The binder covered a mostly helical surface of a globin domain-containing protein from Chloroflexota, where leucine, isoleucine, tyrosine and histidine side chains lay among charged residues.

The target sequence was: MITITNKQKILLHYTLLHLDQEQVGKIFYDHVLVVMPHFRVHFKDLKLQQHRFVSFLIKIIHTLDEPEKLQVVLRELTQQHTHLSLKPAHFNKMGDALIVSLEEVLGDKYTPEIGDAWRALYHSIAEVMLSQV

The starting design, a 72-residue minibinder, was: SSLTKEEIFERAKEEYIEDRGEDVDDITEEDVEELKKMSGKEFVEAYNKGEISDKLLKIVHFYEYFLLLLNQ

This is the structural model for those sequences.
């Protein structure tokens, strides 16, 4: 399990200040559906899915220091995605899409250190979701 | 939703106080906008130098309450 440092937690919180939520959700799903177009059949309302994805990221970051609350959020996220049978390769593609999306949305608010913080967060989320086999 | 952004901003203060027990009446929309002017490089450099104040961190954490309400 990848450890998220205190510096990385602060950078994650800082990122939320600047995040255009509609834009990052749209860009993320645009990238995901290019590389995994078969997932489109699972989204009856793509705008809702974009909104829900961003909402989960905010909840996860908000609860990083509250393990019992974080556990509830991660369990809910996992349960909502079991029907997709996600594999490590799917998480790799989605992780890359997320980083590209953040770089595009954040502009001068993005740094490599912020990118590293989001990679650490994403790998921790993926690790939890994959452990629910 | 029927709530304005200003109403959500004030509601976020109520939720912050309830959860954290700390007063945030001194936080304004201007404080948030001033913090948003920093570049990522400026923020990282300030953090590395130990120059990120307790008030700045309070604004960052408060803003998450605002975001959570805004996305409901």
């Amino acid at each position: 399990m990848i450890t998220i440092t205190n510096k990385q937690k602060i950078l994650l919180h800082y990122t939320l200040l600047h995040l255009d939520q509609e834009q990052v959700g749209k860009i993320f799903y645009d990238h995901v559906l290019v590389v995994m177009p078969h997932f489109r059949v699972h989204f009856k309302d793509l705008k809702l899915q974009q909104h829900r994805f961003v909402s989960f990221l905010i909840k996860i970051i908000h609860t990083l220091d509250e393990p019992e609350k974080l556990q509830v959020v991660l369990r809910e996220l996992t349960q909502q995605h079991t029907h997709l049978s996600l594999k490590p390769a799917h998480f790799n593609k989605m992780g890359d899409a997320l980083i590209v999306s953040l770089e595009e949305v954040l502009g001068d608010k993005y740094t490599p250190e912020i990118g590293d913080a989001w990679r650490a967060l994403y790998h921790s989320i993926a690790e939890v979701m994959l452990s629910q086999v | 939703s029927s709530l304005t952004k200003e109403e959500i901003f004030e509601r976020a203060k109520e939720e912050y106080i309830e959860d954290r027990g700390e007063d945030v009446d001194d936080i304004t929309e201007e404080d948030v906008e001033e913090l948003k002017k920093m570049s990522g490089k400026e923020f990282v450099e300030a953090y590395n130098k130990g120059e990120i104040s307790d008030k700045l961190l309070k604004i960052v954490h408060f803003y998450e309450y605002f975001l959570l309400l805004l996305n409901q």

At the outset, the binder's third helix lay against target K7, I10, L11 and Y14, while its fourth ran from target I10 and H13 past L16 and L17 to I58 and H62. In each round, a script introduced mutations into the best design so far, called the reference. All structures and changes in binding came from computation, and none from experiment.

## Round 1: K36->N/E64->W

Binder K36 rested against target L17 and H18, and E64 hydrogen-bonded to target H13 and H62. With K36->N/E64->W, predicted affinity decreased sharply. N36 kept only a backbone hydrogen bond, and W64 reached target I58, which binder L67 and L68 no longer touched. The bulky indole may have crowded out its neighbours, although either mutation could have been responsible.

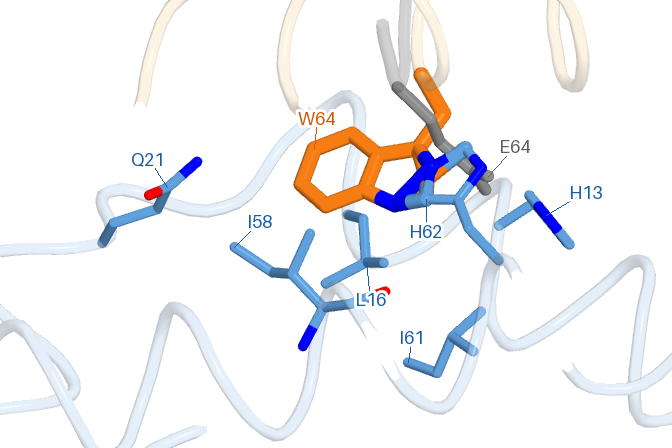
E64->W is shown near target H13, L16, I58 and H62, with the old side chain gray, the new one orange and target residues blue. Dashes in these pictures mark polar contacts in a single prediction; the text counts only contacts that most of the models share.

## Round 2: H61->F

H61->F replaced a binder histidine that lay against target H13. Predicted affinity was essentially unchanged, and the starting design remained the reference. The phenylalanine touched target I10 as well as H13, but the extra nonpolar contact apparently counted for little here.

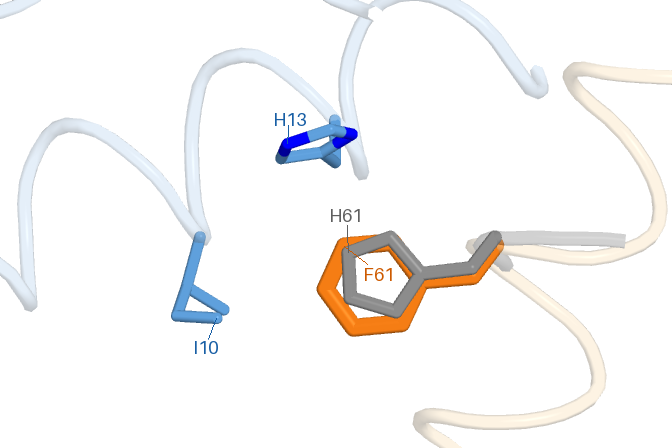
H61->F is shown beside target I10 and H13.

## Round 3: F43->I/V60->Q/E64->N

Binder F43 contacted target I10, L11 and Y14, V60 met target H13, and E64 bonded to target H13 and H62. F43->I/V60->Q/E64->N produced a large decrease in predicted affinity. The binder could no longer be placed reliably on the target. Losing an aromatic ring while making a nonpolar contact polar may have undermined the interface, but the three effects were not separable.

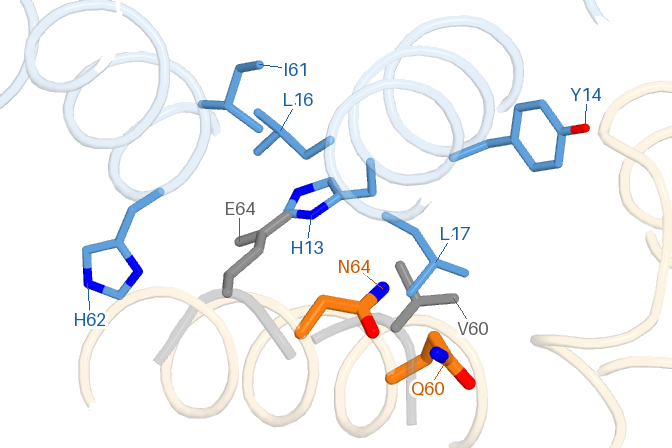
V60->Q/E64->N is shown with target H13, Y14, L16, L17 and H62.

## Round 4: G40->K

Binder G40, in the third helix, formed a hydrogen bond between its own backbone and that of target D108. G40->K increased predicted affinity, and the variant became the reference. The lysine lay along target L11, Y14 and I114, hydrogen-bonded to T111 and formed a salt bridge with E113. A long hydrocarbon stem with a positive tip probably suited this nonpolar patch and its acidic edge, outweighing the backbone bonds lost nearby.

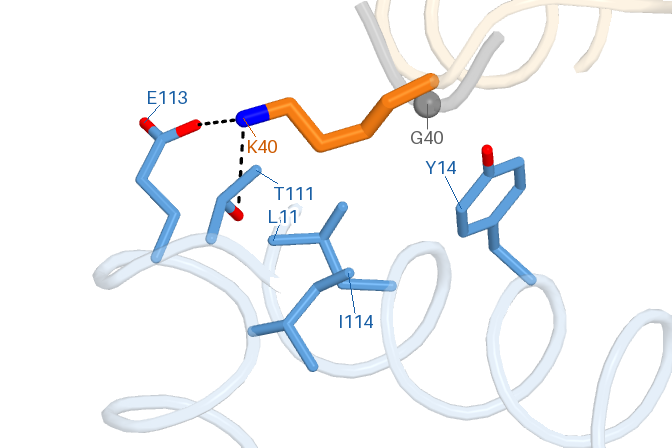
G40->K is shown among target L11, Y14, T111, E113 and I114, with the old binder laid onto the new pose.

## Round 5: M38->K/Y47->R/L67->V

In the new reference, binder M38 grazed target Y14 and H18, Y47 contacted target I10 and H13, and L67 met target Q21. Predicted affinity decreased steeply after M38->K/Y47->R/L67->V. K38 and V67 kept the same partners, whereas R47 lost target H13, as did binder F43. Reduced aromatic packing was a plausible cause, though no mutation was tested alone.

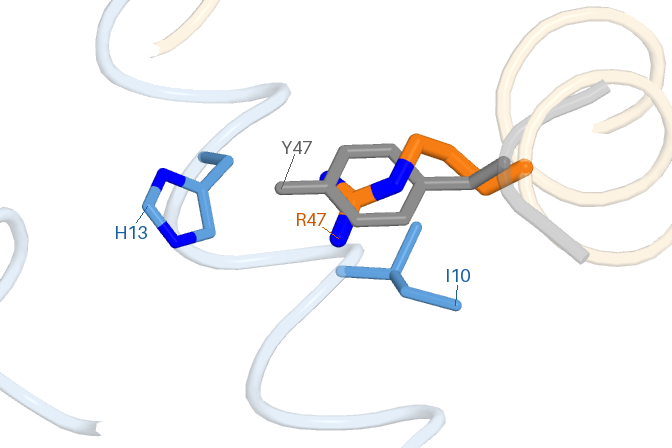
Y47->R is shown next to target I10 and H13.

## Round 6: S2->N/K40->G

S2->N/K40->G changed a binder serine with no lasting target contact and removed the lysine paired with target E113. Predicted affinity decreased. The glycine regained its backbone bond to target D108, while N2 stayed clear of the interface. The result mirrored round 4, suggesting that the lysine's contacts mattered in this background.

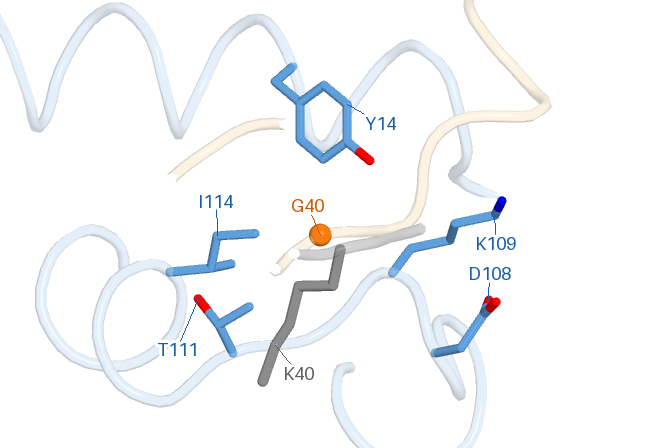
K40->G is shown near target Y14, D108, T111 and I114, with the old binder superposed on the new pose.

## Round 7: F43->Q/V44->E

Binder F43 sat among target I10, H13, Y14 and L17, and V44 also touched target I10. A large decrease in predicted affinity followed F43->Q/V44->E, and the model gave no trustworthy arrangement of the complex. An amide and a carboxylate are costly to remove from water, so they were probably poor partners for this largely hydrophobic patch.

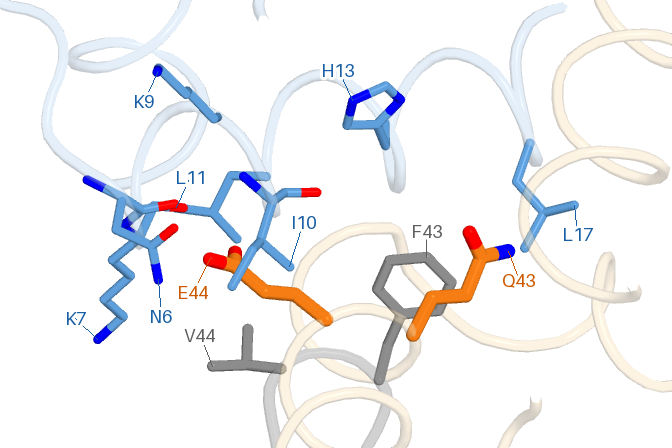
F43->Q/V44->E is shown near target I10, L11, H13 and L17, with the variant laid onto the earlier design's pose.

## Round 8: F43->M

F43->M exchanged only the binder ring lying against target I10, H13, Y14 and L17. Predicted affinity decreased markedly. Methionine retained those partners except H13, which binder Y47 also lost. Hydrophobicity alone therefore seemed insufficient, and the site probably favored a flat, rigid ring over a flexible chain.

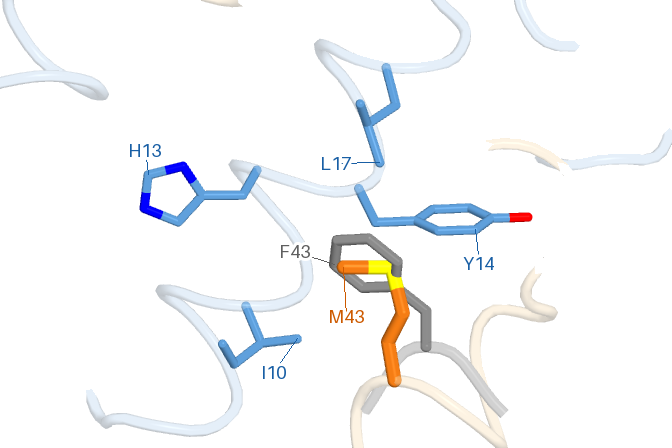
F43->M is shown among target I10, H13, Y14 and L17.

## Round 9: N48->A/L68->S/L70->W

Binder L68 rested on target S55, I58 and K59, whereas N48 only brushed target N6 and I10, and L70 target Q21. N48->A/L68->S/L70->W decreased predicted affinity. S68 scarcely reached the leucine's partners, A48 remained peripheral, and W70 found no stable contact. The loss of leucine packing was the likeliest explanation, although it was not isolated.

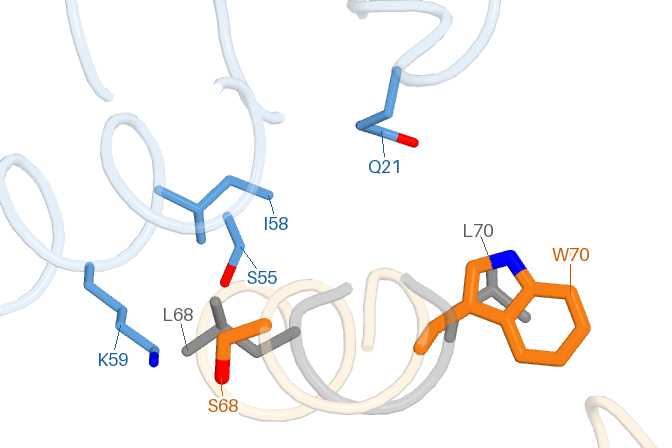
L68->S/L70->W is shown with target Q21, S55, I58 and K59.

## Round 10: V44->S/L67->E

Binder V44 contacted target I10, and L67 contacted target Q21. Under V44->S/L67->E, predicted affinity decreased greatly. S44 only skimmed target I10, and E67 made glancing contact with target Q21 and I58. Both polar replacements apparently gave up packing without gaining hydrogen bonds in return.

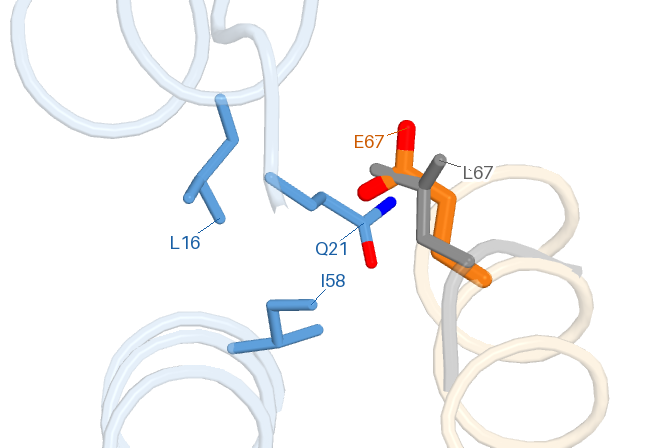
L67->E is shown near target L16, Q21 and I58.

## Round 11: K41->V/H61->F

Binder K41 had no persistent target contact, and H61 now lay against target H62. Predicted affinity increased with K41->V/H61->F, and both mutations were carried forward. F61 spanned target H13 and H62, while V41 stayed off the target. Because H61->F had been neutral in round 2, the gain could have reflected the ring's different surroundings, an indirect effect of the valine, or both.

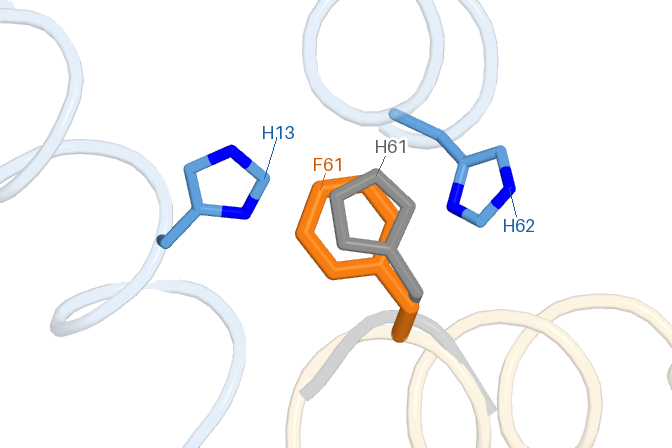
H61->F is shown with target H13 and H62.

## Round 12: K40->G/L56->Q/E64->A

Binder K40 still paired with target E113, L56 lacked a steady target partner, and E64 hydrogen-bonded to target H13 and H62. K40->G/L56->Q/E64->A brought an increase in predicted affinity and gave the next reference.

The binder shifted on the target. G40 bonded through its backbone to target Y14 and D108, A64 touched target H62, and Q56 remained out of contact. In the binder's first helix, Y16 gained packing against target H62, and R20 a bond to that histidine's backbone. The small alanine may have permitted a pose in which the lysine was dispensable, which would explain the contrast with round 6, but its contribution was not tested separately.

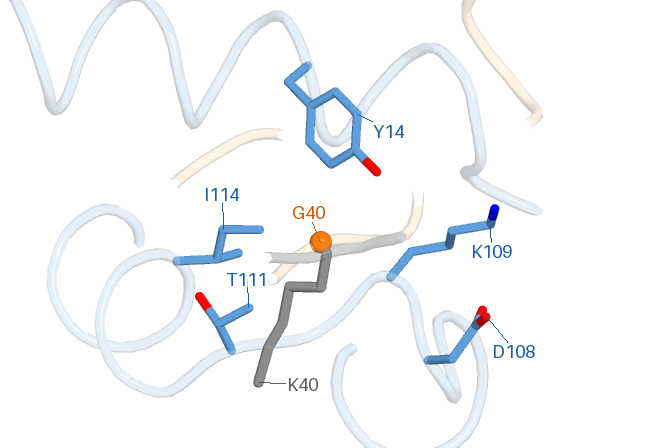
K40->G is shown beside target Y14, D108 and K109, with the old binder overlaid on the new pose.

## Round 13: G40->E/Y47->E/N71->Y

Binder G40 bonded to target Y14 and D108, Y47 covered target K7 and I10, and N71 hydrogen-bonded to target Q21, H51 and S55. Predicted affinity decreased sharply with G40->E/Y47->E/N71->Y. E40 lost the glycine's bonds, E47 lost target I10, and Y71 traded its bonds to target Q21 and S55 for broader packing. The added bulk apparently could not replace these interactions, and E40 may also have been repelled by target D108 and E113.

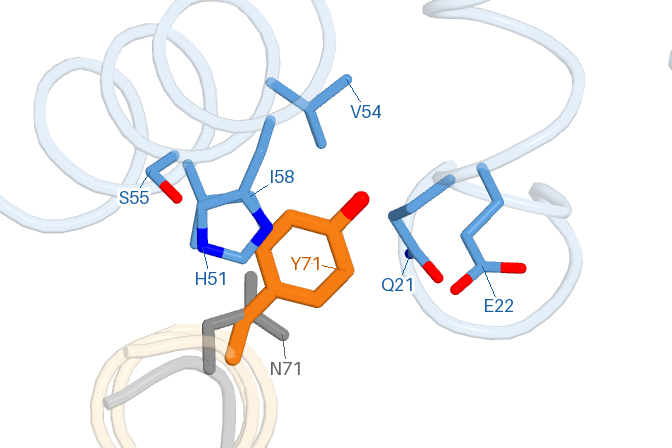
N71->Y is shown among target Q21, E22, H51, V54 and S55.

## Round 14: R20->Y/A64->V/L67->N

Binder R20 bonded to target H62 and formed a salt bridge with target E66. A64 touched target H62, and L67 lay on target L16 and I58. R20->Y/A64->V/L67->N led to a decrease in predicted affinity. V64 reached target H13 and L16, and N67 hydrogen-bonded to target Q21 and the L16 backbone, but Y20 lacked the salt bridge and binder Y16 left target H62. A loosened first helix may have outweighed the new contacts.

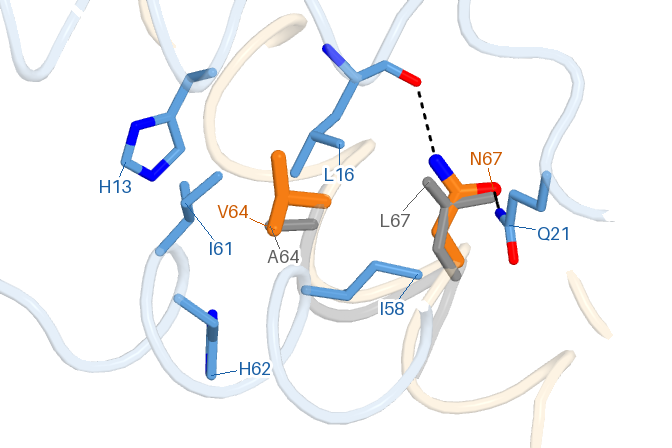
A64->V/L67->N is shown near target H13, L16, Q21, I58 and H62.

## Round 15: S39->N

S39->N altered a binder loop residue whose backbone bonded to target Y14. Predicted affinity held about level, so the mutation was not kept. N39 preserved that bond and touched target D108, a gain perhaps offset by the loss of backbone bonds from binder K36 and M38 to target K109.

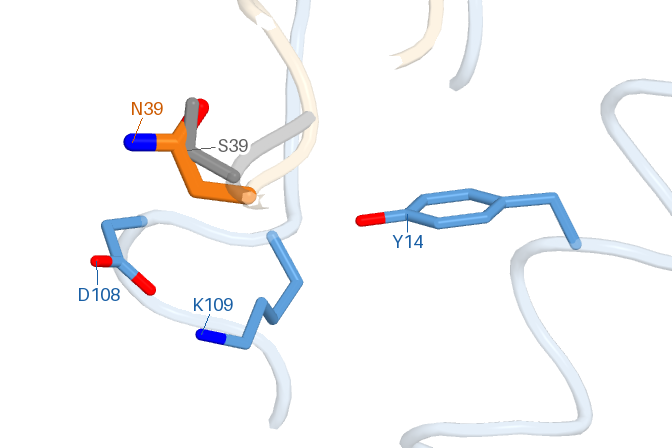
S39->N is shown with target Y14, D108 and K109.

## Round 16: Y16->W

Binder Y16 leaned on target H62. Y16->W made no appreciable difference to predicted affinity, and the reference stood. Tryptophan met the same histidine, suggesting that either ring could serve, although binder R20 lost its hydrogen bonds there.

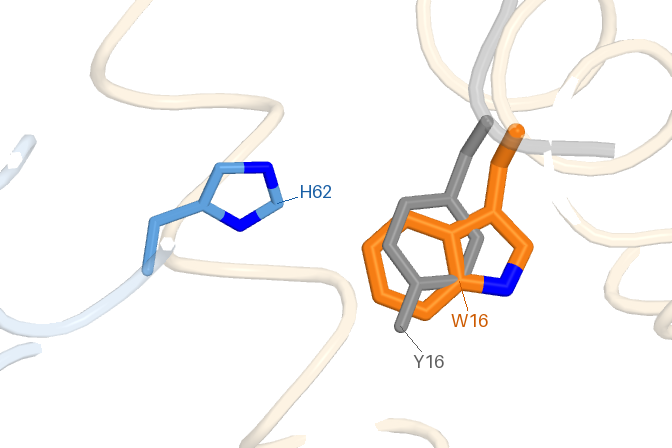
Y16->W is shown beside target H62.

## Round 17: F61->L/Y65->F

Binder F61 contacted target K9, I10 and H13, and Y65 contacted target H62. After F61->L/Y65->F, predicted affinity decreased by a wide margin. The pose moved, bringing L61 against target H13, L16, I61 and H62, and F65 against target I58. Binder Y16 and R20 both lost target H62, so one or both original rings had probably helped to position the binder.

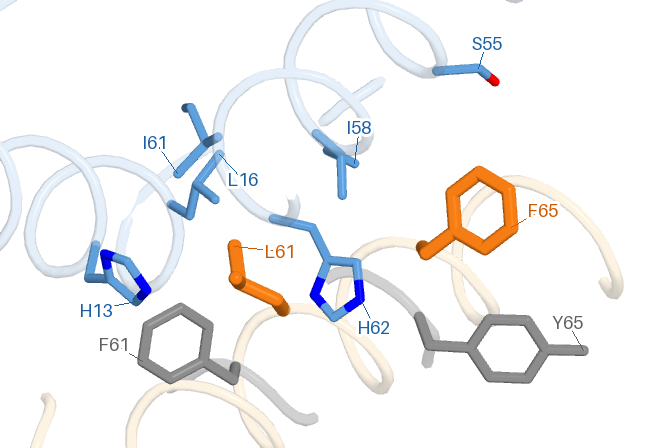
F61->L/Y65->F is shown near target H13, L16, I58 and H62, with the old binder laid onto the new pose.

## Round 18: M38->R/N71->E

The backbone of binder M38 bonded to target Y14 and K109, while N71 bonded to target Q21, H51 and S55. M38->R/N71->E strongly decreased predicted affinity. In a shifted pose, R38 kept only the bond to target Y14, E71 had no lasting contact, and binder Y16 and R20 left target H62. Unlike an amide, a carboxylate cannot donate hydrogen bonds, which may have released this end of the helix, though the arginine could also have contributed.

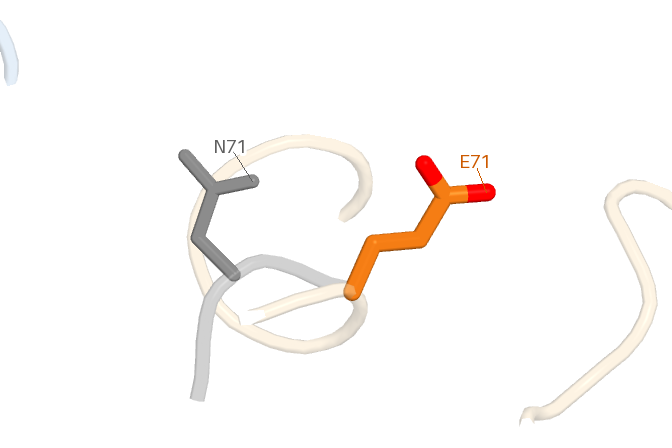
N71->E is shown with the old binder laid onto the new pose and no target residue close enough to draw.

## What the predictions favored

The best design came from round 12 and differed from the start by K41->V/L56->Q/H61->F/E64->A. Its predicted affinity was far higher than the starting design's, and its interface was modelled with confidence.

Its sequence was: SSLTKEEIFERAKEEYIEDRGEDVDDITEEDVEELKKMSGVEFVEAYNKGEISDKQLKIVFFYAYFLLLLNQ

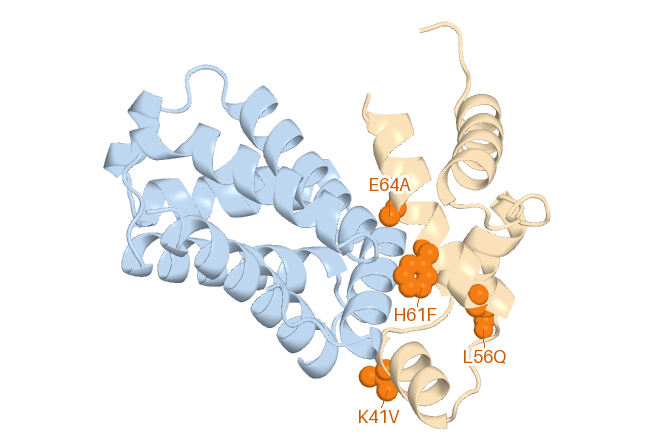
The final complex is shown with the target pale blue, the binder pale orange and the side chains that differ from the start as orange spheres.

The predictions favored aromatic and nonpolar cover for target I10, L11, H13 and Y14, supplied by binder F43, V44, Y47 and F61. The evidence was clearest for F43, where even methionine fared badly. Combined mutations also pointed to leucines at binder positions 67 and 68, against target L16 and I58, and to a neutral amide at 71, beside target Q21 and S55.

Around target H62, the preferred arrangement combined a small residue at binder position 64, aromatic rings at 16 and 65, and R20 reaching to target E66. Binder position 40 depended on context, with lysine favored in the earlier pose and glycine accommodated in the final one. The predictions argued against combinations that put polar or charged side chains on the hydrophobic contacts, tryptophan at binder position 64, or glutamate at 40 or 71.